Student: Which surface of the target, a DUF6968 domain-containing protein from unclassified Hyphomicrobiales, does this 64-residue minibinder cover?
Target: MTQDTFDAICEWEFIERSGKTVTVRMGRPIFDPKTEGWGCESEIVGLAQGTKYRARGTDPFQAVIMAMERFRVIFEQEEGSYTSPPGGSSPYFVFPRYIPTVYGTDVHERITKLVEREIQKVEDEWTRRWEESQRKRNK
Starting binder: MLTKEEKKEVIKIAKLGYKNNNMLMAVKAAALLKANETGDEEKYKKYKKHLKELFEEEAKKILS

A model of the two together, with the target as the first chain:
């Protein structure tokens, strides 16, 4: 029999500017033979949209990814600005965007390479600026 | 097995799964369409059953 709560494997607190706190909780992925798939319990205590929901995937890792993707979507819909106090990390950075795999390997690889190219452009620009800054200091 | 209208409904269910963090439902819907296309009756019956269970669960979450 399922209890009112689930045993979380991860818990993390976020704080809004007002001082309001919310707690993100994620459970262990569990296999369901009825659907031959995996479920991962998720909730955000303190948010109305964060009610318990079982994210589902074709494997245990995908179920976990679906739970994290749900956290990202919920926080994006919230009006408040939340951060994790020790590091100041926003949910935007904690729960990254998932690139869907349902369209197959070729589509996923093409999208991934576009992302990699954009990252490389940023890294090249940062390297250029750093090198120019060093030359000015050495003169 | 599936009429043209039923295929459209299964495609909508696949999109619902993807958008609601239920990738399992999206994959099962795609697998059902594939089994229908290839005439694989054993897989068709299995995936239809799985998809029904997942959709009913998802619908309860939306309504509650």
């Amino acid at each position: 029999m399922t209890q009112d709560t689930f045993d979380a494997i991860c818990e993390w607190e976020f704080i809004e500017r007002s001082g309001k706190t919310v707690t993100v909780r994620m459970g262990r992925p569990i296999f369901d033979p009825k659907t031959e798939g995996w479920g991962c319990e998720s909730e955000i205590v303190g948010l109305a949209q964060g009610t318990k929901y079982r994210a589902r995937g074709t494997d245990p890792f995908q179920a976990v990814i679906m739970a994290m993707e749900r956290f990202r979507v919920i926080f994006e819909q919230e009006e408040g600005s939340y951060t994790s106090p020790p590091g100041g990390s926003s949910p935007y950075f904690v729960f990254p965007r998932y690139i869907p795999t349902v369209y197959g390997t070729d589509v996923h690889e093409r999208i991934t390479k576009l992302v990699e190219r954009e990252i490389q452009k940023v890294e090249d620009e940062w390297t250029r600026r750093w090198e120019e800054s060093q030359r000015k200091r050495n003169k | 097995m599936l009429t043209k209208e039923e295929k459209k409904e299964v495609i909508k269910i696949a999109k619902l799964g993807y958008k609601n963090n239920n990738m399992l439902m999206a994959v099962k819907a795609a697998a059902l369409l594939k089994a229908n296309e290839t005439g694989d009756e054993e897989k068709y019956k299995k995936y239809k059953k799985h998809l029904k269970e997942l959709f009913e669960e998802e619908a309860k979450k939306i309504l509650s």

Tutor: It covers the target's strand from Y53 to G57, the neighbouring stretch from K34 to G37, and a helix bearing M66, E69 and R70. Structures and binding outcomes here are all computed, not measured.

Student: Would L24M disrupt binding?

Tutor: Yes, predicted binding is severely disrupted. The binder's L24, in its second helix, rests against target G37, R56, G57 and T58, with a backbone hydrogen bond to R56. Methionine is also hydrophobic, but yields no reliable complex, and the contacts don't explain why.

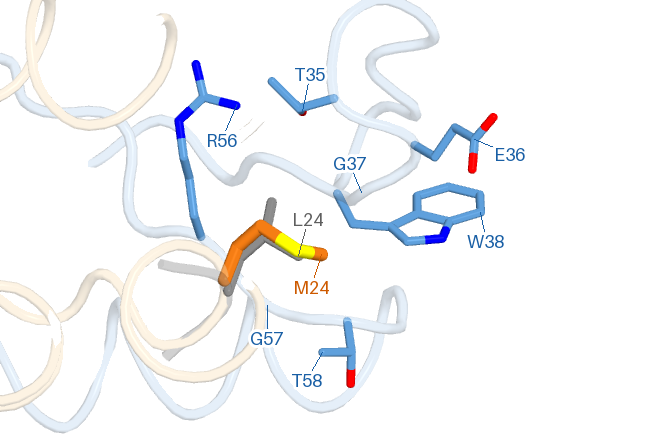
L24M beside target G37, R56, G57 and T58, with the old side chain gray, the new one orange and target residues blue. These views use one predicted model apiece and draw its polar contacts as dashes; a bond that most other predictions lack is treated as absent in the text.

Student: Does M23R+E58N disrupt association?

Tutor: Yes, modelled association collapses, leaving no trustworthy placement. Binder M23 lies against target Q62, M66 and Y98, while E58, in the binder's third helix, hydrogen-bonds to target Y53. Arginine may suit that largely nonpolar patch poorly, but either substitution could be responsible.

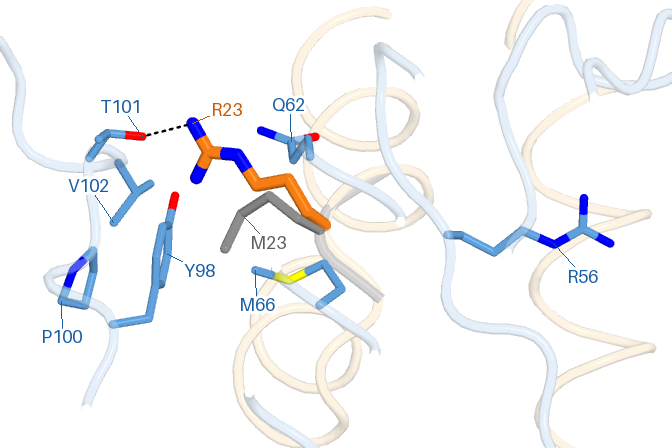
M23R near target Q62, M66 and Y98.

Student: Verdict on N22L+L24R?

Tutor: Strongly detrimental in the prediction. The binder's loop residue N22 and its L24 both touch target R56, and the variant finds no dependable position. An arginine at 24 might repel R56, though its effect isn't separated from N22L.

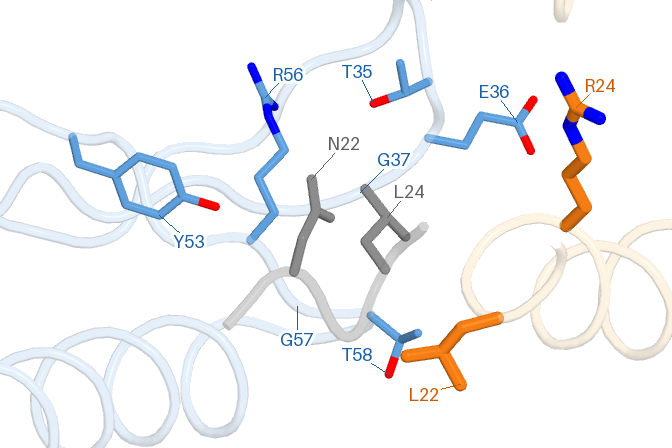
N22L+L24R laid onto the earlier design's pose, near target Y53, R56 and G57.

Student: Does N20F bind more tightly than the best design so far?

Tutor: No, expected binding is weaker. This binder loop position keeps its hydrogen bond to target Y53, made through the backbone, and the ring adds no steady packing. Elsewhere, binder E53 loses its salt bridge to target K34.

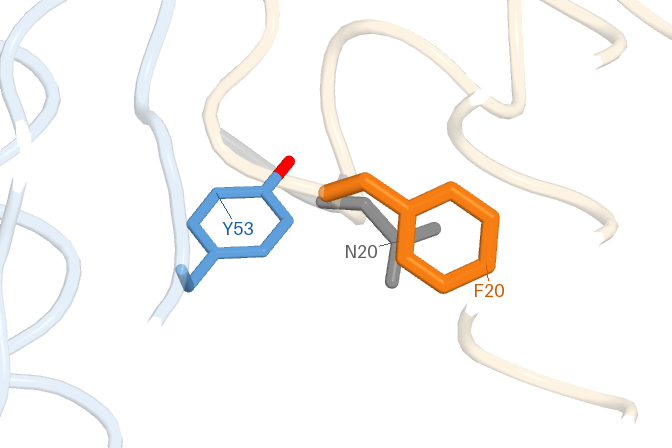
N20F beside target Y53.

Student: Does N21L leave affinity intact?

Tutor: No, computed affinity drops. The binder's N21, in the same loop, pairs its backbone with target R56 and touches M66, E69 and R70. Leucine touches only target E69 and V73, and binder positions 20, 21 and 24 lose their backbone hydrogen bonds, suggesting that the loop shifts off the strand.

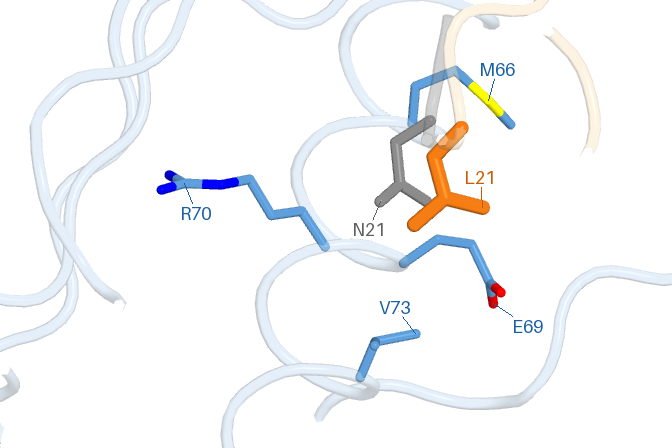
N21L near target M66, E69, R70 and V73.

Student: Would N21Y+H50N disrupt binding?

Tutor: Yes, predicted binding suffers. Tyrosine keeps the asparagine's contacts and also reaches target Y53 and V73. But where H50, in the binder's third helix, leans on target T35 and E36, asparagine only grazes them. Binder K28 also loses its hydrogen bond to the target's T35 backbone, and binder E57 comes near the like-charged target D32. These costs may outweigh the added packing.

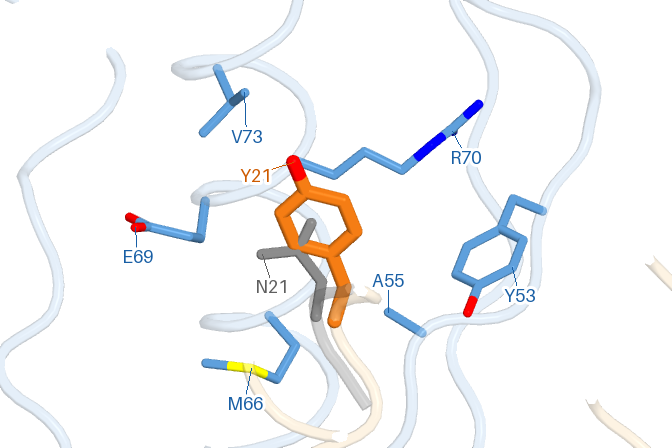
N21Y near target Y53, M66, E69, R70 and V73.

Student: Does A14G+N21Y disrupt association?

Tutor: No, modelled association is promoted, and this becomes the best design so far. The tyrosine again spans target Y53, M66, E69, R70 and V73 while keeping the backbone bond to R56. Position 14, in the binder's first helix, makes no lasting target contact before or after. The broad ring is the likelier contributor, though the substitutions arrive together.

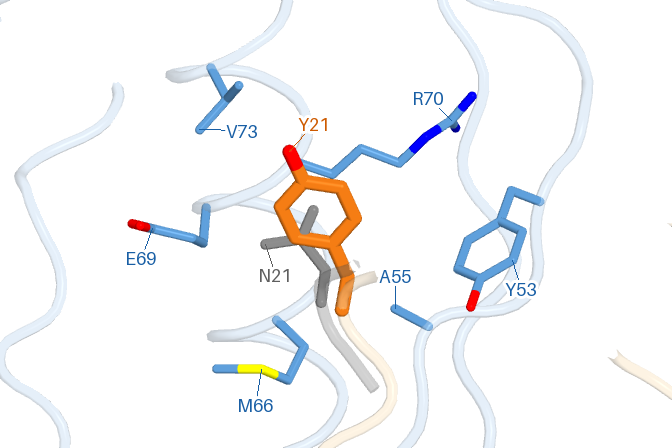
N21Y among target Y53, M66, E69, R70 and V73.

Student: Verdict on adding H50N to that design?

Tutor: Detrimental, as computed. Here binder H50 hydrogen-bonds to the target's T35 backbone and packs against T35 and E36. Asparagine bonds to the target's K34 backbone instead and packs only against T35. Histidine's ring probably covers this loop better, which would also help explain the result for N21Y+H50N.

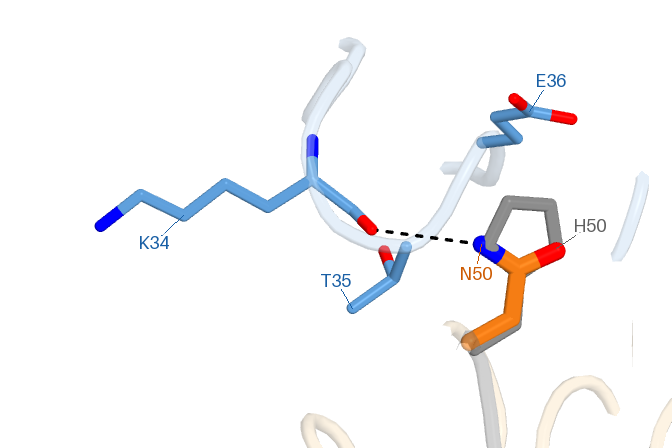
H50N beside target K34, T35 and E36.

Student: Does Y18W+K28A bind more tightly than the best design so far?

Tutor: No, predicted binding is weaker. In the binder's first helix, Y18 touches target P100, whereas tryptophan meets V102 and Y103. In the second, alanine cannot make K28's hydrogen bond to the target's T35 backbone, and binder E53 also leaves T35. A looser hold on that loop is plausible, but the tryptophan may share the blame.

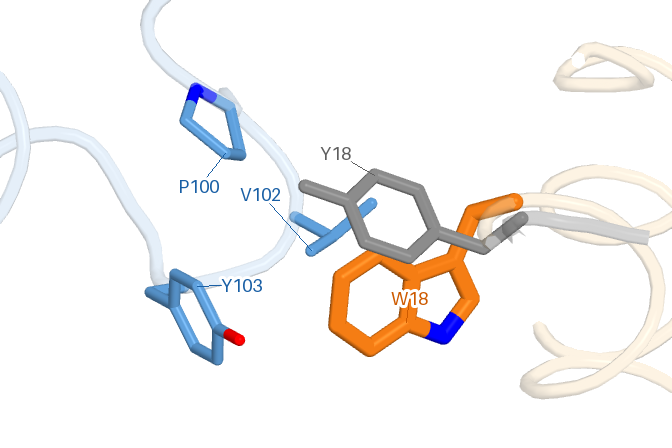
Y18W near target P100, V102 and Y103.

Student: Does N22I+K46V leave affinity intact?

Tutor: No, expected affinity drops sharply, with no credible complex. Binder N22 touches target R56, and K46, in the binder's third helix, forms a salt bridge with target E36, which valine cannot do. Both variants that replace N22 with a hydrophobic residue fare very badly, but each carries another substitution.

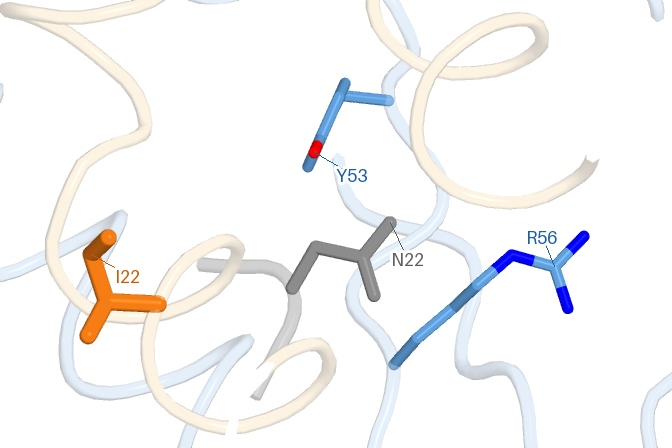
N22I laid onto the earlier design's pose, near target Y53 and R56.

Student: Would L24R+E57K disrupt binding?

Tutor: Yes, modelled binding is severely disrupted, and the binder's placement becomes uncertain. Binder L24 packs against target R56, and E57, in the third helix, forms a salt bridge with it. Making both positive probably repels that arginine.

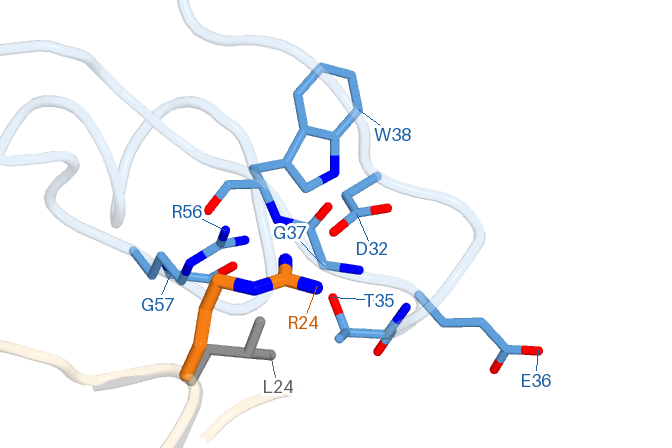
L24R laid onto the earlier design's pose, near target T35, G37 and R56.

Student: Does L24E disrupt association?

Tutor: No, predicted association improves, making this the best design so far. Glutamate retains leucine's packing and backbone bond, then adds a salt bridge to target R56 and hydrogen bonds to T35 and the G37 backbone. Its carbon stem seems to fill the space while its charged tip finds polar partners. That apparently outweighs binder K46 losing its salt bridge to target E36 and binder E53 leaving target T35.

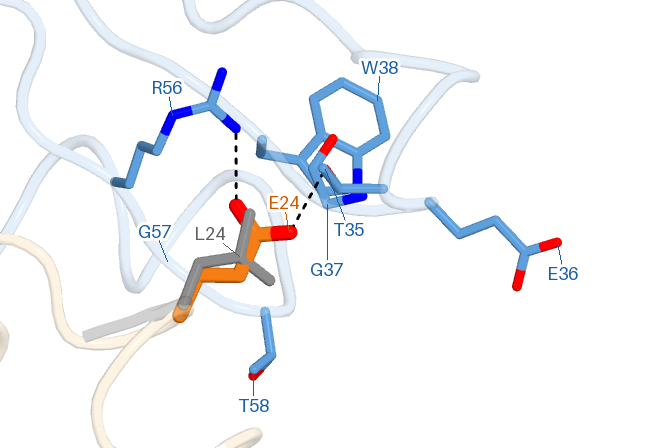
L24E among target T35, G37, R56, G57 and T58.

Student: Verdict on Y21G?

Tutor: Detrimental, by prediction. Glycine keeps the backbone bond to target R56 but gives up all the ring's packing, and binder E24 loses touch with target T58. The binder's K46 salt bridge returns without making up the difference. This supports the idea that the tyrosine side chain itself contributes.

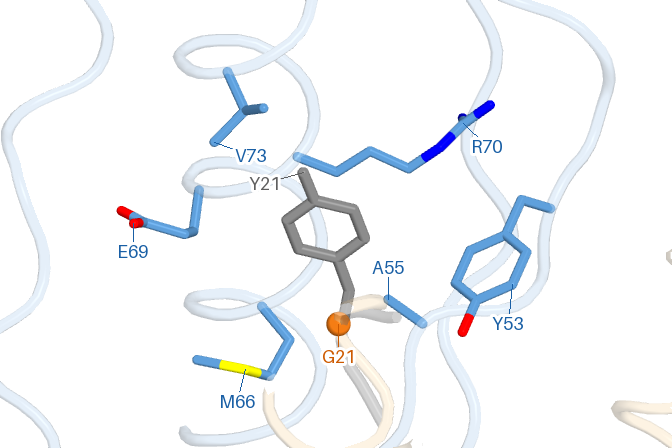
Y21G near target Y53, M66, E69, R70 and V73.

Student: Does K61Q bind more tightly than the best design so far?

Tutor: Yes, it is predicted to bind more tightly and is carried forward. Late in the binder's third helix, K61 packs against target Y53 and hydrogen-bonds to the R54 backbone. Glutamine does both and also packs against R54, perhaps because a neutral side chain sits more easily beside arginine. Binder K46 regains its salt bridge and binder E58 packs against target Y53, although binder N20 loses its bond to that tyrosine.

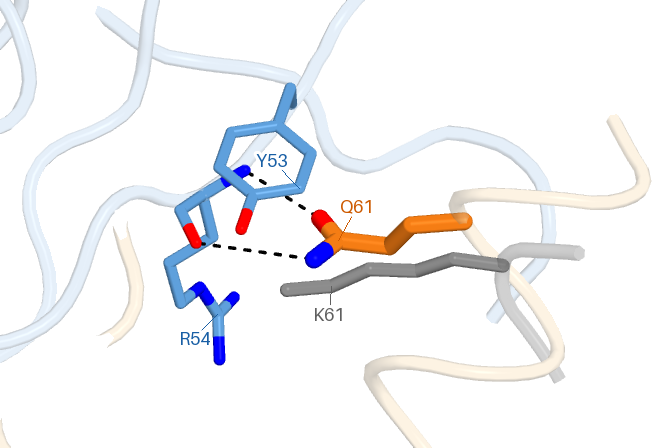
K61Q beside target Y53 and R54.

Student: Does E24S leave affinity intact?

Tutor: No, computed affinity drops. Serine makes just a hydrogen bond to the target's G57 backbone, losing glutamate's packing, salt bridge and other hydrogen bonds. Polarity without the reach or charge appears insufficient.

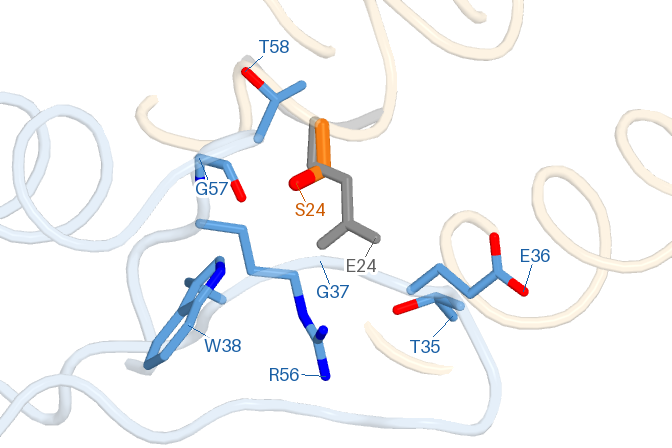
E24S near target T35, G37, R56 and G57.

Student: Would E24L+K60Y disrupt binding?

Tutor: Yes, expected binding weakens. Leucine keeps the packing and backbone bond but forfeits the salt bridge to target R56 and the hydrogen bonds to T35 and G37. Binder H50 also loses its bond to target T35. Position 60, in the binder's third helix, has no lasting target contact as lysine or tyrosine, so the lost glutamate is the likelier cause, consistent with L24E alone.

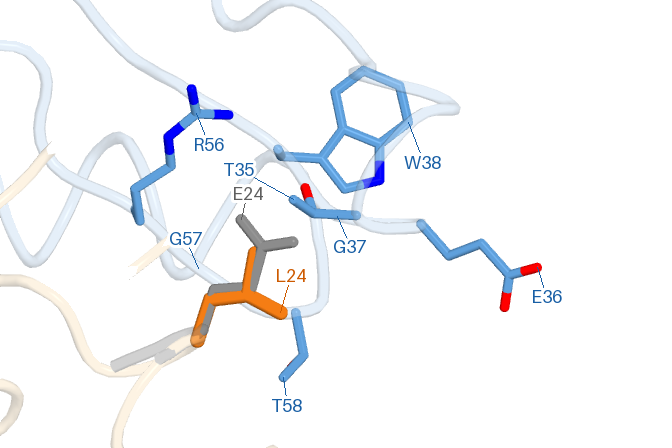
E24L near target T35, G37, R56 and T58.

Student: Which design is best overall?

Tutor: The one carrying A14G+N21Y+L24E+K61Q, which has a confidently modelled interface and is predicted to bind far better than the starting binder.
Final binder: MLTKEEKKEVIKIGKLGYKNYNMEMAVKAAALLKANETGDEEKYKKYKKHLKELFEEEAKQILS

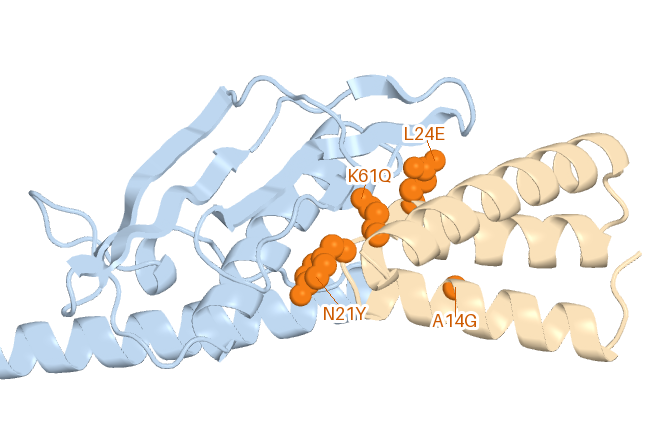
The whole final complex, with the target pale blue, the binder pale orange and the side chains that differ from the start as orange spheres.

Student: So what does this target want from a binder?

Tutor: The predictions favor an interface built around target R56, with backbone bonds from binder positions 21, 23 and 24 and salt bridges from binder E24 and E57. They favor tyrosine at binder 21 to span the target's strand and helix, glutamate at 24 to combine packing with polar bonds, histidine at 50 against the target's T35 loop, and neutral glutamine at 61 beside target R54. Binder N22, M23 and K28 seem worth keeping, though they change only in paired substitutions.

The predictions disfavor phenylalanine at binder 20, leucine or glycine at 21, methionine or serine at 24, and asparagine at 50. Added positive charge near target R56 also looks best avoided, although that evidence too comes from pairs.